Interviewer: The target is pyridoxamine 5'-phosphate oxidase from Micrococcales: MAESADDPTDDAELARRVLDDGRYLVLATADGDGNPWPTPVWFAREGRELVWVSRLGTRHSSNVVARSAVGVVVFETPVPVDGRPRAVYAEASAGEVPEPDRERCLAIFDRRSRAEGLGPWPVERVVAPAELRLFHAVVSRFFVLEPDRDVRREVELDL

The starting design is a 65-residue minibinder: GEEMSAAELADRIEDIQDDPELREEFISKMTPVERAIYEENRDNPEFLVPLMMRSPELEEFLYSQ

Predicted structure:
Amino acid sequence: MAESADDPTDDAELARRVLDDGRYLVLATADGDGNPWPTPVWFAREGRELVWVSRLGTRHSSNVVARSAVGVVVFETPVPVDGRPRAVYAEASAGEVPEPDRERCLAIFDRRSRAEGLGPWPVERVVAPAELRLFHAVVSRFFVLEPDRDVRREVELDL
Amino acid sequence: GEEMSAAELADRIEDIQDDPELREEFISKMTPVERAIYEENRDNPEFLVPLMMRSPELEEFLYSQ
């Protein structure tokens, strides 16, 4: 029985664990001129959809409205002592959740919140006149770090 | 002490933030990654609770107050 670093099943299992255990993602955004900005946000996930809540007017919120293409990383914290950090990287398209999807996406976020003993998240908390809004990113590609080469390897997740 | 609920932890974080000396000490216990998460979420203490529950030193600080 061979367990190799190149086995797609091992990469997918690693990625799923990091995504399932992660509580914060770092969202890499850029404004219309391409000026980058990284922001760690508390998030929930279902499948390829990442959901979070942020105040309108924050730099990352303004950036995703101006440019939907984003990068994402979710990594273990604390980093393992053996110097082998576990992280999942992603390419995604982000934006404010449109009204037809709001109830569904909010349920994703509320479910993760309730698992942490938090919530509830009624729609009133993420629409005017509240300051918070509901955002999501739909991941097109996931990657894990290839051992020993510091190169990201694309992984297919069974979602 | 009894184990605090998530809501109680959020309230405790808010109380710490209202006291400049406690806030400075709290921040001093953070790793750089924890500090980055804190600074982006400090206006919503509820969003910080998952971090605190997964950081033994920060959790210990909250319980010691």

How does it sit?

Designer: Mostly on its fourth helix. There, binder F47 lies against target W42, V53 and W121, P50 and L51 meet target Y24, and E46 and R54 form salt bridges with target R125 and E116. The binder's third helix rests I37 and E40 around target P40, and its first brings A6 to the target's G117–L118 loop. All structures and outcomes here are computed, with no experiment to confirm them.

Interviewer: After D15E, does binding go down?

Designer: No, predicted binding goes up, making this variant the current lead. The substitution lengthens an acidic side chain in the binder's first helix. Neither version keeps any contact with the target, so the interface offers no explanation.

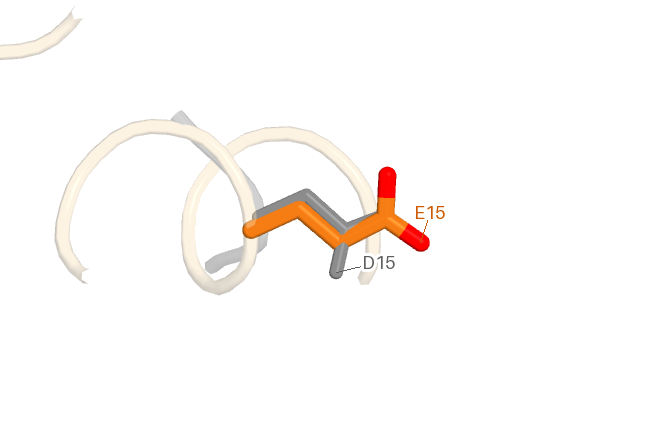
D15E, with no target residue near enough to draw; close-ups show old side chains in gray, new ones in orange and target residues in blue. Dashes in these pictures mark polar contacts in a single prediction; the text follows the consensus of the predictions, so the two can differ.

Interviewer: Does E46D/L51D make it a weaker binder?

Designer: Yes, far weaker in prediction, with no reliable placement on the target. The shorter aspartate may not reach target R125 and G119 as E46 does, while L51D puts a charge where leucine covers target Y24. Either could be responsible.

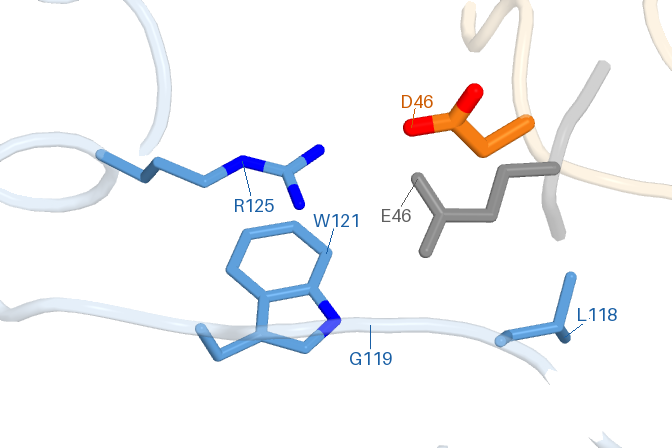
E46D overlaid on the earlier pose, with target L118, G119, W121 and R125.

Interviewer: Is E40D/E46K/M53Q/R54Y a gain or a loss?

Designer: Seemingly a heavy loss, with no trustworthy modelled pose. E46K sets a positive charge near target R125, and R54Y gives up the salt bridge to target E116. E40D shortens a side chain lying on target T39 and P40, while binder M53 only grazes the target. Charge mismatch is plausible, but no substitution is isolated.

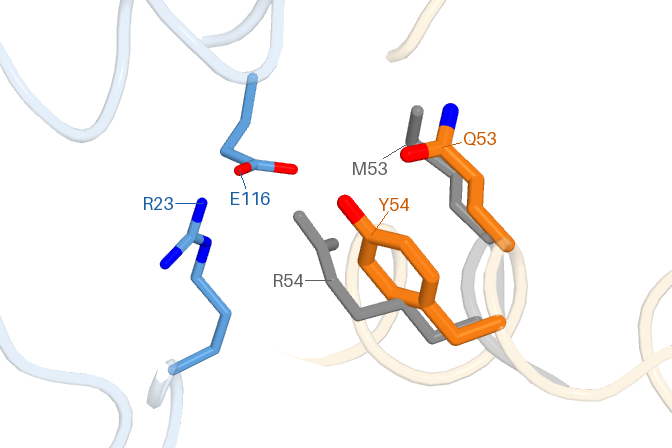
R54Y and M53Q overlaid on the earlier pose, with target R23 and E116.

Interviewer: Does binding drop with A6T?

Designer: Yes, predicted binding drops sharply, and the pose becomes uncertain. Binder A6 nestles against target G117 and L118. Threonine is bulkier, branched and less suited to a helix, so I infer that this spot needs something small.

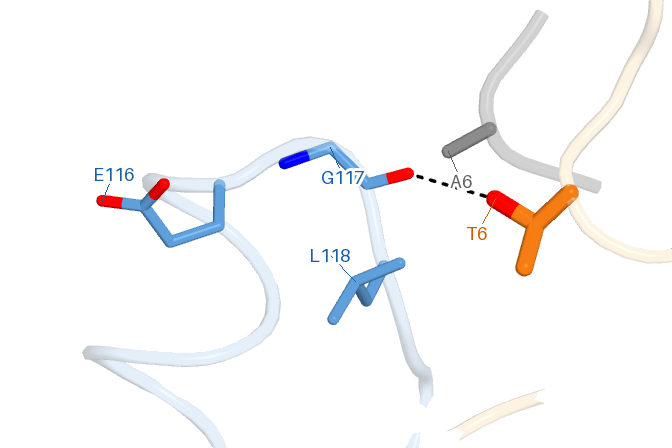
A6T with target E116, G117 and L118.

Interviewer: Does E40A/F47G weaken it?

Designer: Yes, it is predicted to be weaker. Binder A40 keeps target P40 but loses T39. G47 retains the backbone hydrogen bond to target Y24 but gives up the ring's contacts with W42, V53 and W121. Binder N41, D43 and N44 gain contacts, while R54 loses its salt bridge. Lost packing may matter, though I can't apportion it.

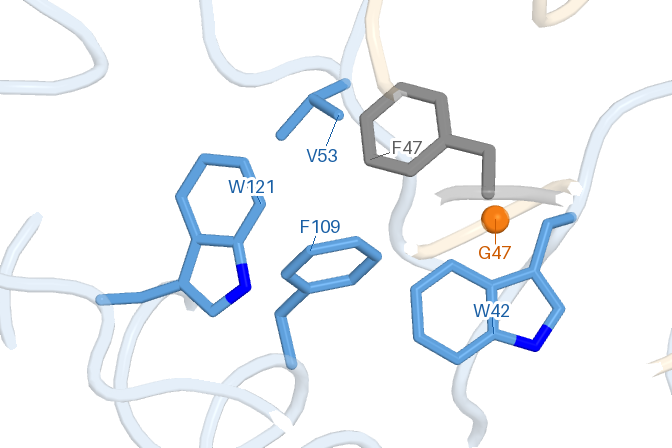
F47G with target W42, V53, F109 and W121.

Interviewer: Is N44V/M53R a gain or a loss?

Designer: A predicted gain, and it becomes the current lead. In the loop before the binder's fourth helix, N44 only brushes the target, whereas valine settles against target W121 and L132, a sensible hydrophobic match. Binder E46 also gains a hydrogen bond to target W121. Position 53 skims target E116 before and after, so valine looks the likelier contributor, though it isn't tested alone.

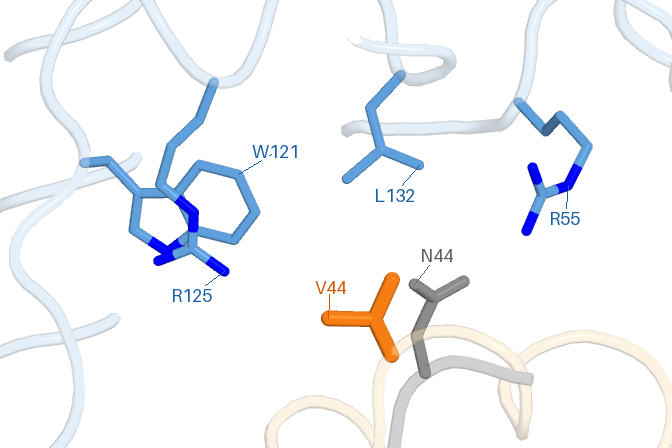
N44V with target R55, W121, R125 and L132.

Interviewer: After A36S/I37E/E46N/L48A, does binding fall?

Designer: Yes, steeply in the prediction, leaving no dependable pose. I37E puts a charge against target Y24 and P40, where isoleucine provides nonpolar cover. E46N removes the charge that pairs with target R125. Binder A36 and L48 are peripheral, so I suspect the other substitutions more.

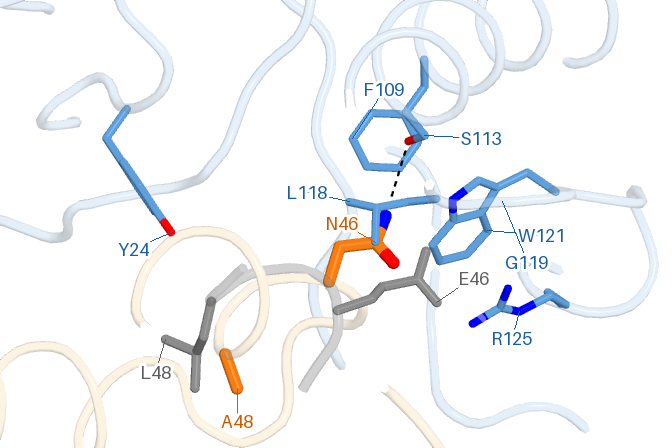
E46N and L48A with target Y24, F109, S113, L118, G119, W121 and R125.

Interviewer: Does A7Q/E40V/F47G/Y63E make a weaker binder?

Designer: No, a much stronger one by prediction, and it is now the current lead. Binder V40 covers target T39 and P40 without glutamate's charge. G47 again sheds the ring and keeps its backbone bond to target Y24. Binder V44 now reaches target V53, and E46 gains packing and a backbone hydrogen bond with target W42, though it loses R125. Binder Q7 is marginal and E63 makes no contact.

Removing the ring may let the binder settle differently. But F47G also appears in an earlier losing variant, so any benefit seems to depend on its company.

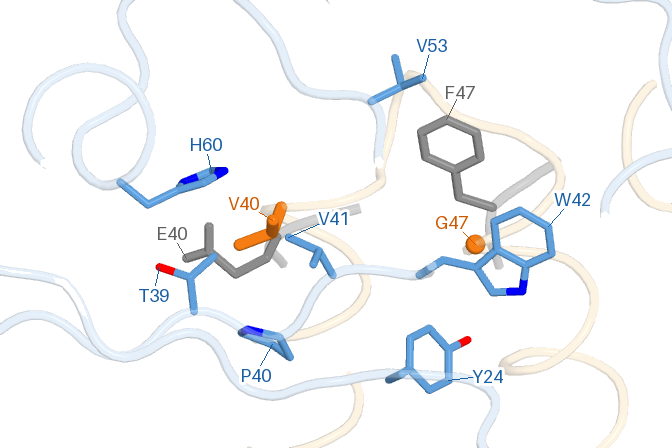
F47G and E40V with target Y24, T39, P40, V41, W42, V53 and H60.

Interviewer: Is G1S/V40G a gain or a loss?

Designer: A large predicted loss, without a credible pose. Binder G1 has no lasting target contact. V40G strips away the side chain resting on target T39 and P40 and may loosen the binder's third helix, making it the likelier cause.

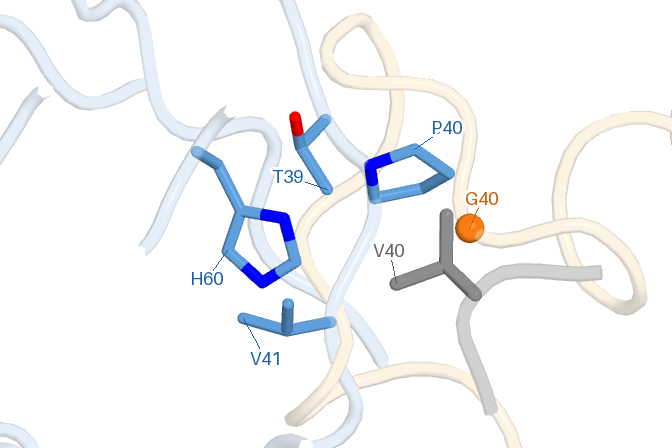
V40G overlaid on the earlier pose, with target T39, P40, V41 and H60.

Interviewer: Does binding go down with V40W/N41Y/E46Y/P50F?

Designer: Yes, far down in the model, which cannot place it reliably. In the current lead, binder N41 hydrogen-bonds to the backbone of target P40 and W42, and E46 to target S113 and W121. Tyrosines probably cannot reproduce that geometry, and the rings at binder positions 40 and 50 may add crowding.

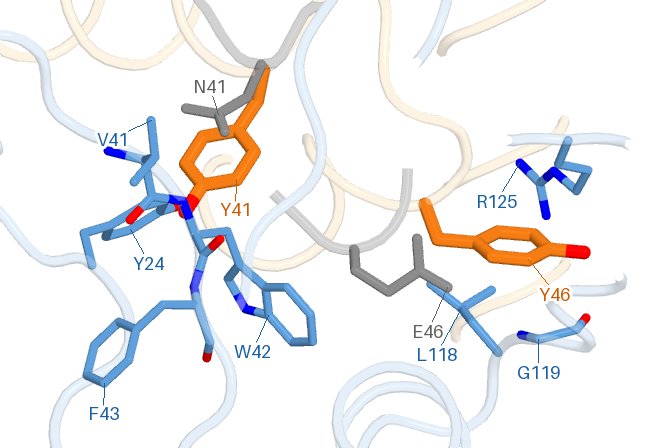
E46Y and N41Y overlaid on the earlier pose, with target Y24, V41, W42, F43, L118, G119 and R125.

Interviewer: Does A36V/D43E/P50L/R54S weaken it?

Designer: Yes, greatly, as predicted, and no firm pose emerges. Binder D43 pairs with target R55 but sits near target E131, so a longer acid could upset that balance. R54S gives up packing on target R23, although it also removes a like-charge pairing. A36V and P50L enlarge residues at the edge of contact. No single cause stands out.

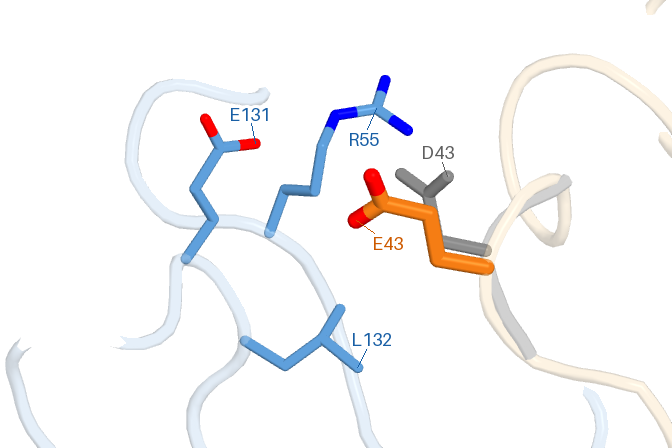
D43E with target R55, E131 and L132.

Interviewer: Is Q7E/V40Q/V44N/R54E a gain or a loss?

Designer: Seemingly a severe loss, with the predicted placement unresolved. Both valines turn polar, at binder position 40 against target T39 and P40, and at 44 against target V53 and W121. R54E might be expected to attract target R23, but any such benefit fails to rescue the variant. Binder Q7 has little contact to lose.

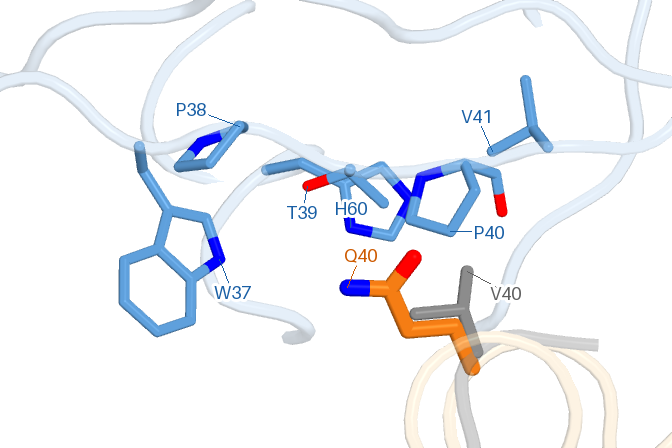
V40Q overlaid on the earlier pose, with target W37, P38, T39, P40, V41 and H60.

Interviewer: After F26L, does binding go down?

Designer: Yes, predicted binding falls a long way, and the pose is no longer secure. F26, in the binder's second helix, has no stable target contact, so the interface doesn't explain this. Its ring may support the binder's own fold.

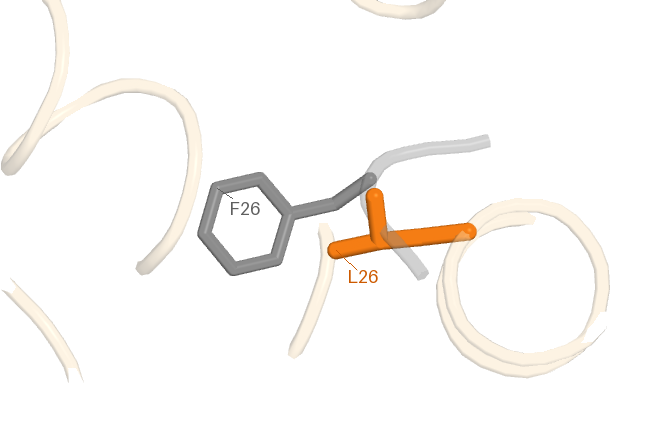
F26L, with no target residue near enough to draw.

Interviewer: Does V40G/R42K make a weaker binder?

Designer: Yes, much weaker in prediction, with no settled pose. R42K keeps the charge of a binder loop residue that only skirts target R55. V40G again removes the cover over target T39 and P40, which seems the greater disturbance.

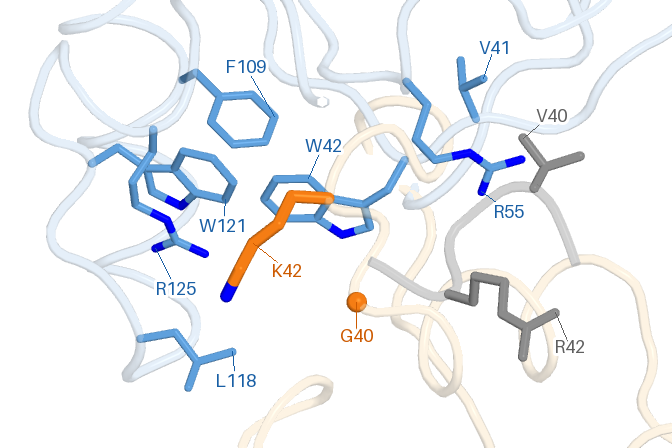
V40G and R42K overlaid on the earlier pose, with target V41, W42, R55, F109, L118, W121 and R125.

Interviewer: Is G1S alone a gain or a loss?

Designer: A predicted loss. Neither residue at the binder's N-terminus holds on to the target, so contacts don't account for it. The loss is milder than with G1S/V40G, which suggests V40G adds damage there.

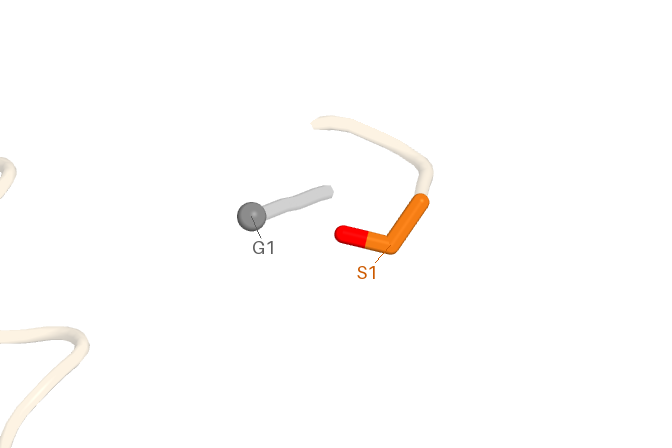
G1S, with the old binder laid onto the new pose and no target residue near enough to draw.

Interviewer: Does binding fall with E3P?

Designer: Yes, it is predicted to fall. Position 3, in the binder's opening loop, is clear of the target either way, yet binder L51 loses its backbone hydrogen bond to target Y24. Proline restricts the backbone and might shift the fit indirectly.

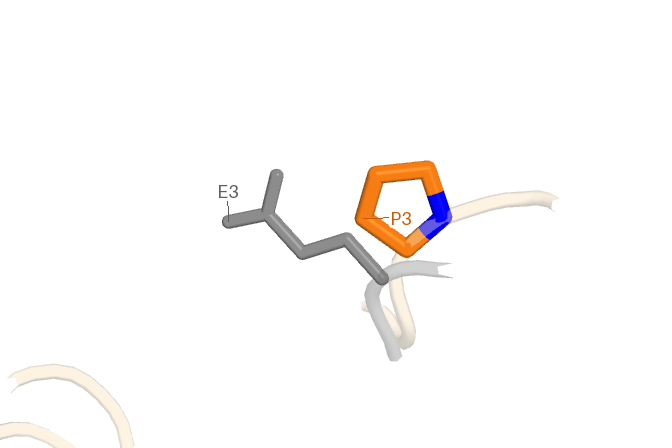
E3P, with no target residue near enough to draw.

Interviewer: Does A36F/I37W/E46F/G47F weaken it?

Designer: Yes, the model makes it far weaker and finds no convincing pose. Binder positions 36 and 37 bring large rings toward target P40, and E46F removes the side-chain hydrogen bonds to target S113 and W121. Phenylalanine at binder position 47 fits in earlier designs, but may now compete for space with the other rings.

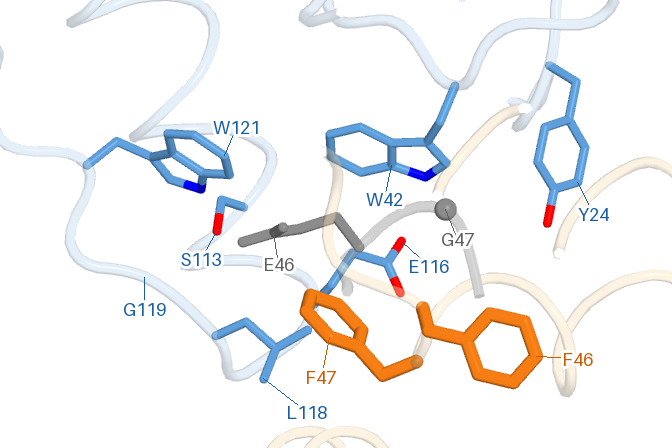
E46F and G47F overlaid on the earlier pose, with target Y24, W42, S113, E116, L118, G119 and W121.

Interviewer: Is M4L/V40G a gain or a loss?

Designer: A big predicted loss, with the placement in doubt. Binder M4, in the opening loop, doesn't engage the target, so suspicion falls again on the missing valine over target T39 and P40.

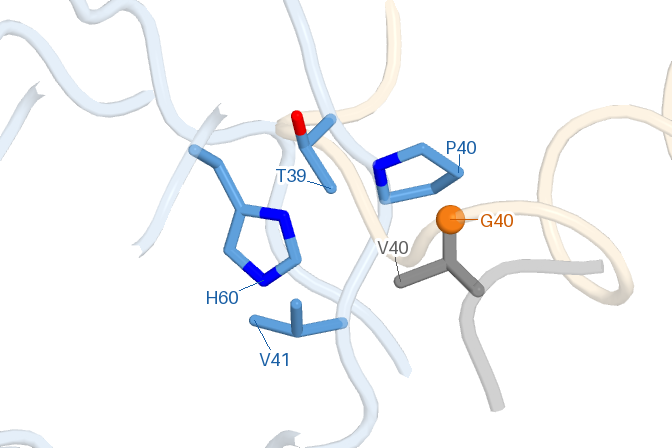
V40G from M4L/V40G, overlaid on the earlier pose, with target T39, P40, V41 and H60.

Interviewer: After I16V/V40G, does binding go down?

Designer: Yes, predicted binding plunges, again without a reliable pose. I16V trims a first-helix binder residue that makes no lasting target contact. V40G, which uncovers target T39 and P40, is never tested alone, but every variant carrying it fares this badly.

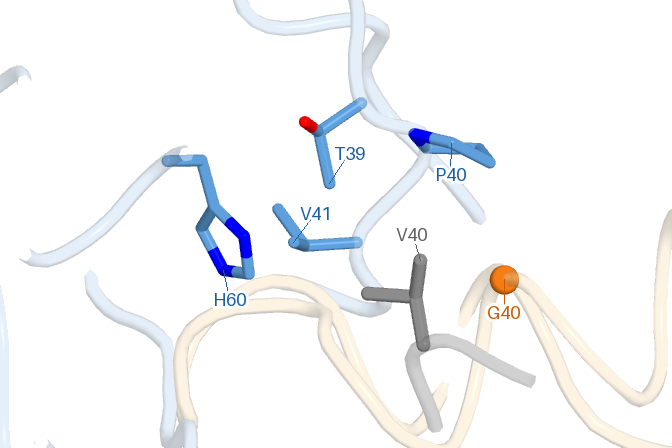
V40G from I16V/V40G, overlaid on the earlier pose, with target T39, P40, V41 and H60.

Interviewer: Which design is best overall?

Designer: The one carrying A7Q/D15E/E40V/N44V/F47G/M53R/Y63E, predicted to bind far better than the start, with a confidently modelled interface: GEEMSAQELADRIEEIQDDPELREEFISKMTPVERAIYEVNRDVPEGLVPLMRRSPELEEFLESQ

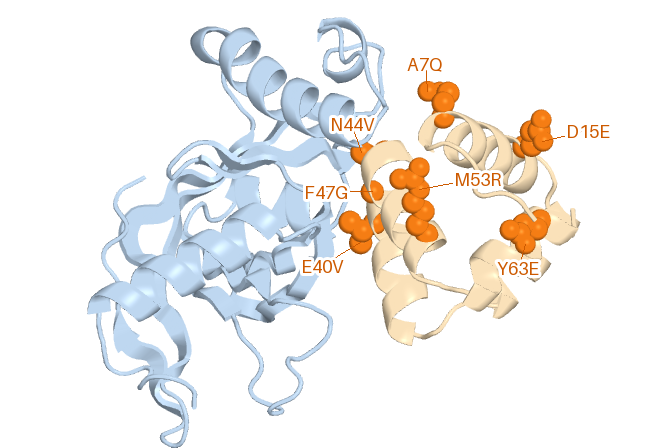
The final complex, with the target pale blue, the binder pale orange and side chains that differ from the start as orange spheres.

Interviewer: What does this target want from a binder?

Designer: The predictions favor compact nonpolar side chains: binder A6 against target G117 and L118, I37 on Y24 and P40, V40 on T39 and P40, V44 on V53 and W121, and V49 on L118.

Among these sit polar anchors. Binder N41 bonds to the target backbone at P40 and W42, D43 pairs with target R55, and E46 hydrogen-bonds to target W42, S113 and W121. The backbones of binder G47 and L51 hold target Y24, while binder R54 lies against target R23. Glycine at 47 is favored only in the combination that includes V40 and V44.

The predictions disfavor threonine at binder position 6, leucine at 26 despite its lack of target contact, and, less strongly, serine at 1 or proline at 3. They also count against glycine at 40, replacing E46, making the hydrophobic contacts polar and crowding the interface with aromatic rings, although those lessons come from combined substitutions and are less certain.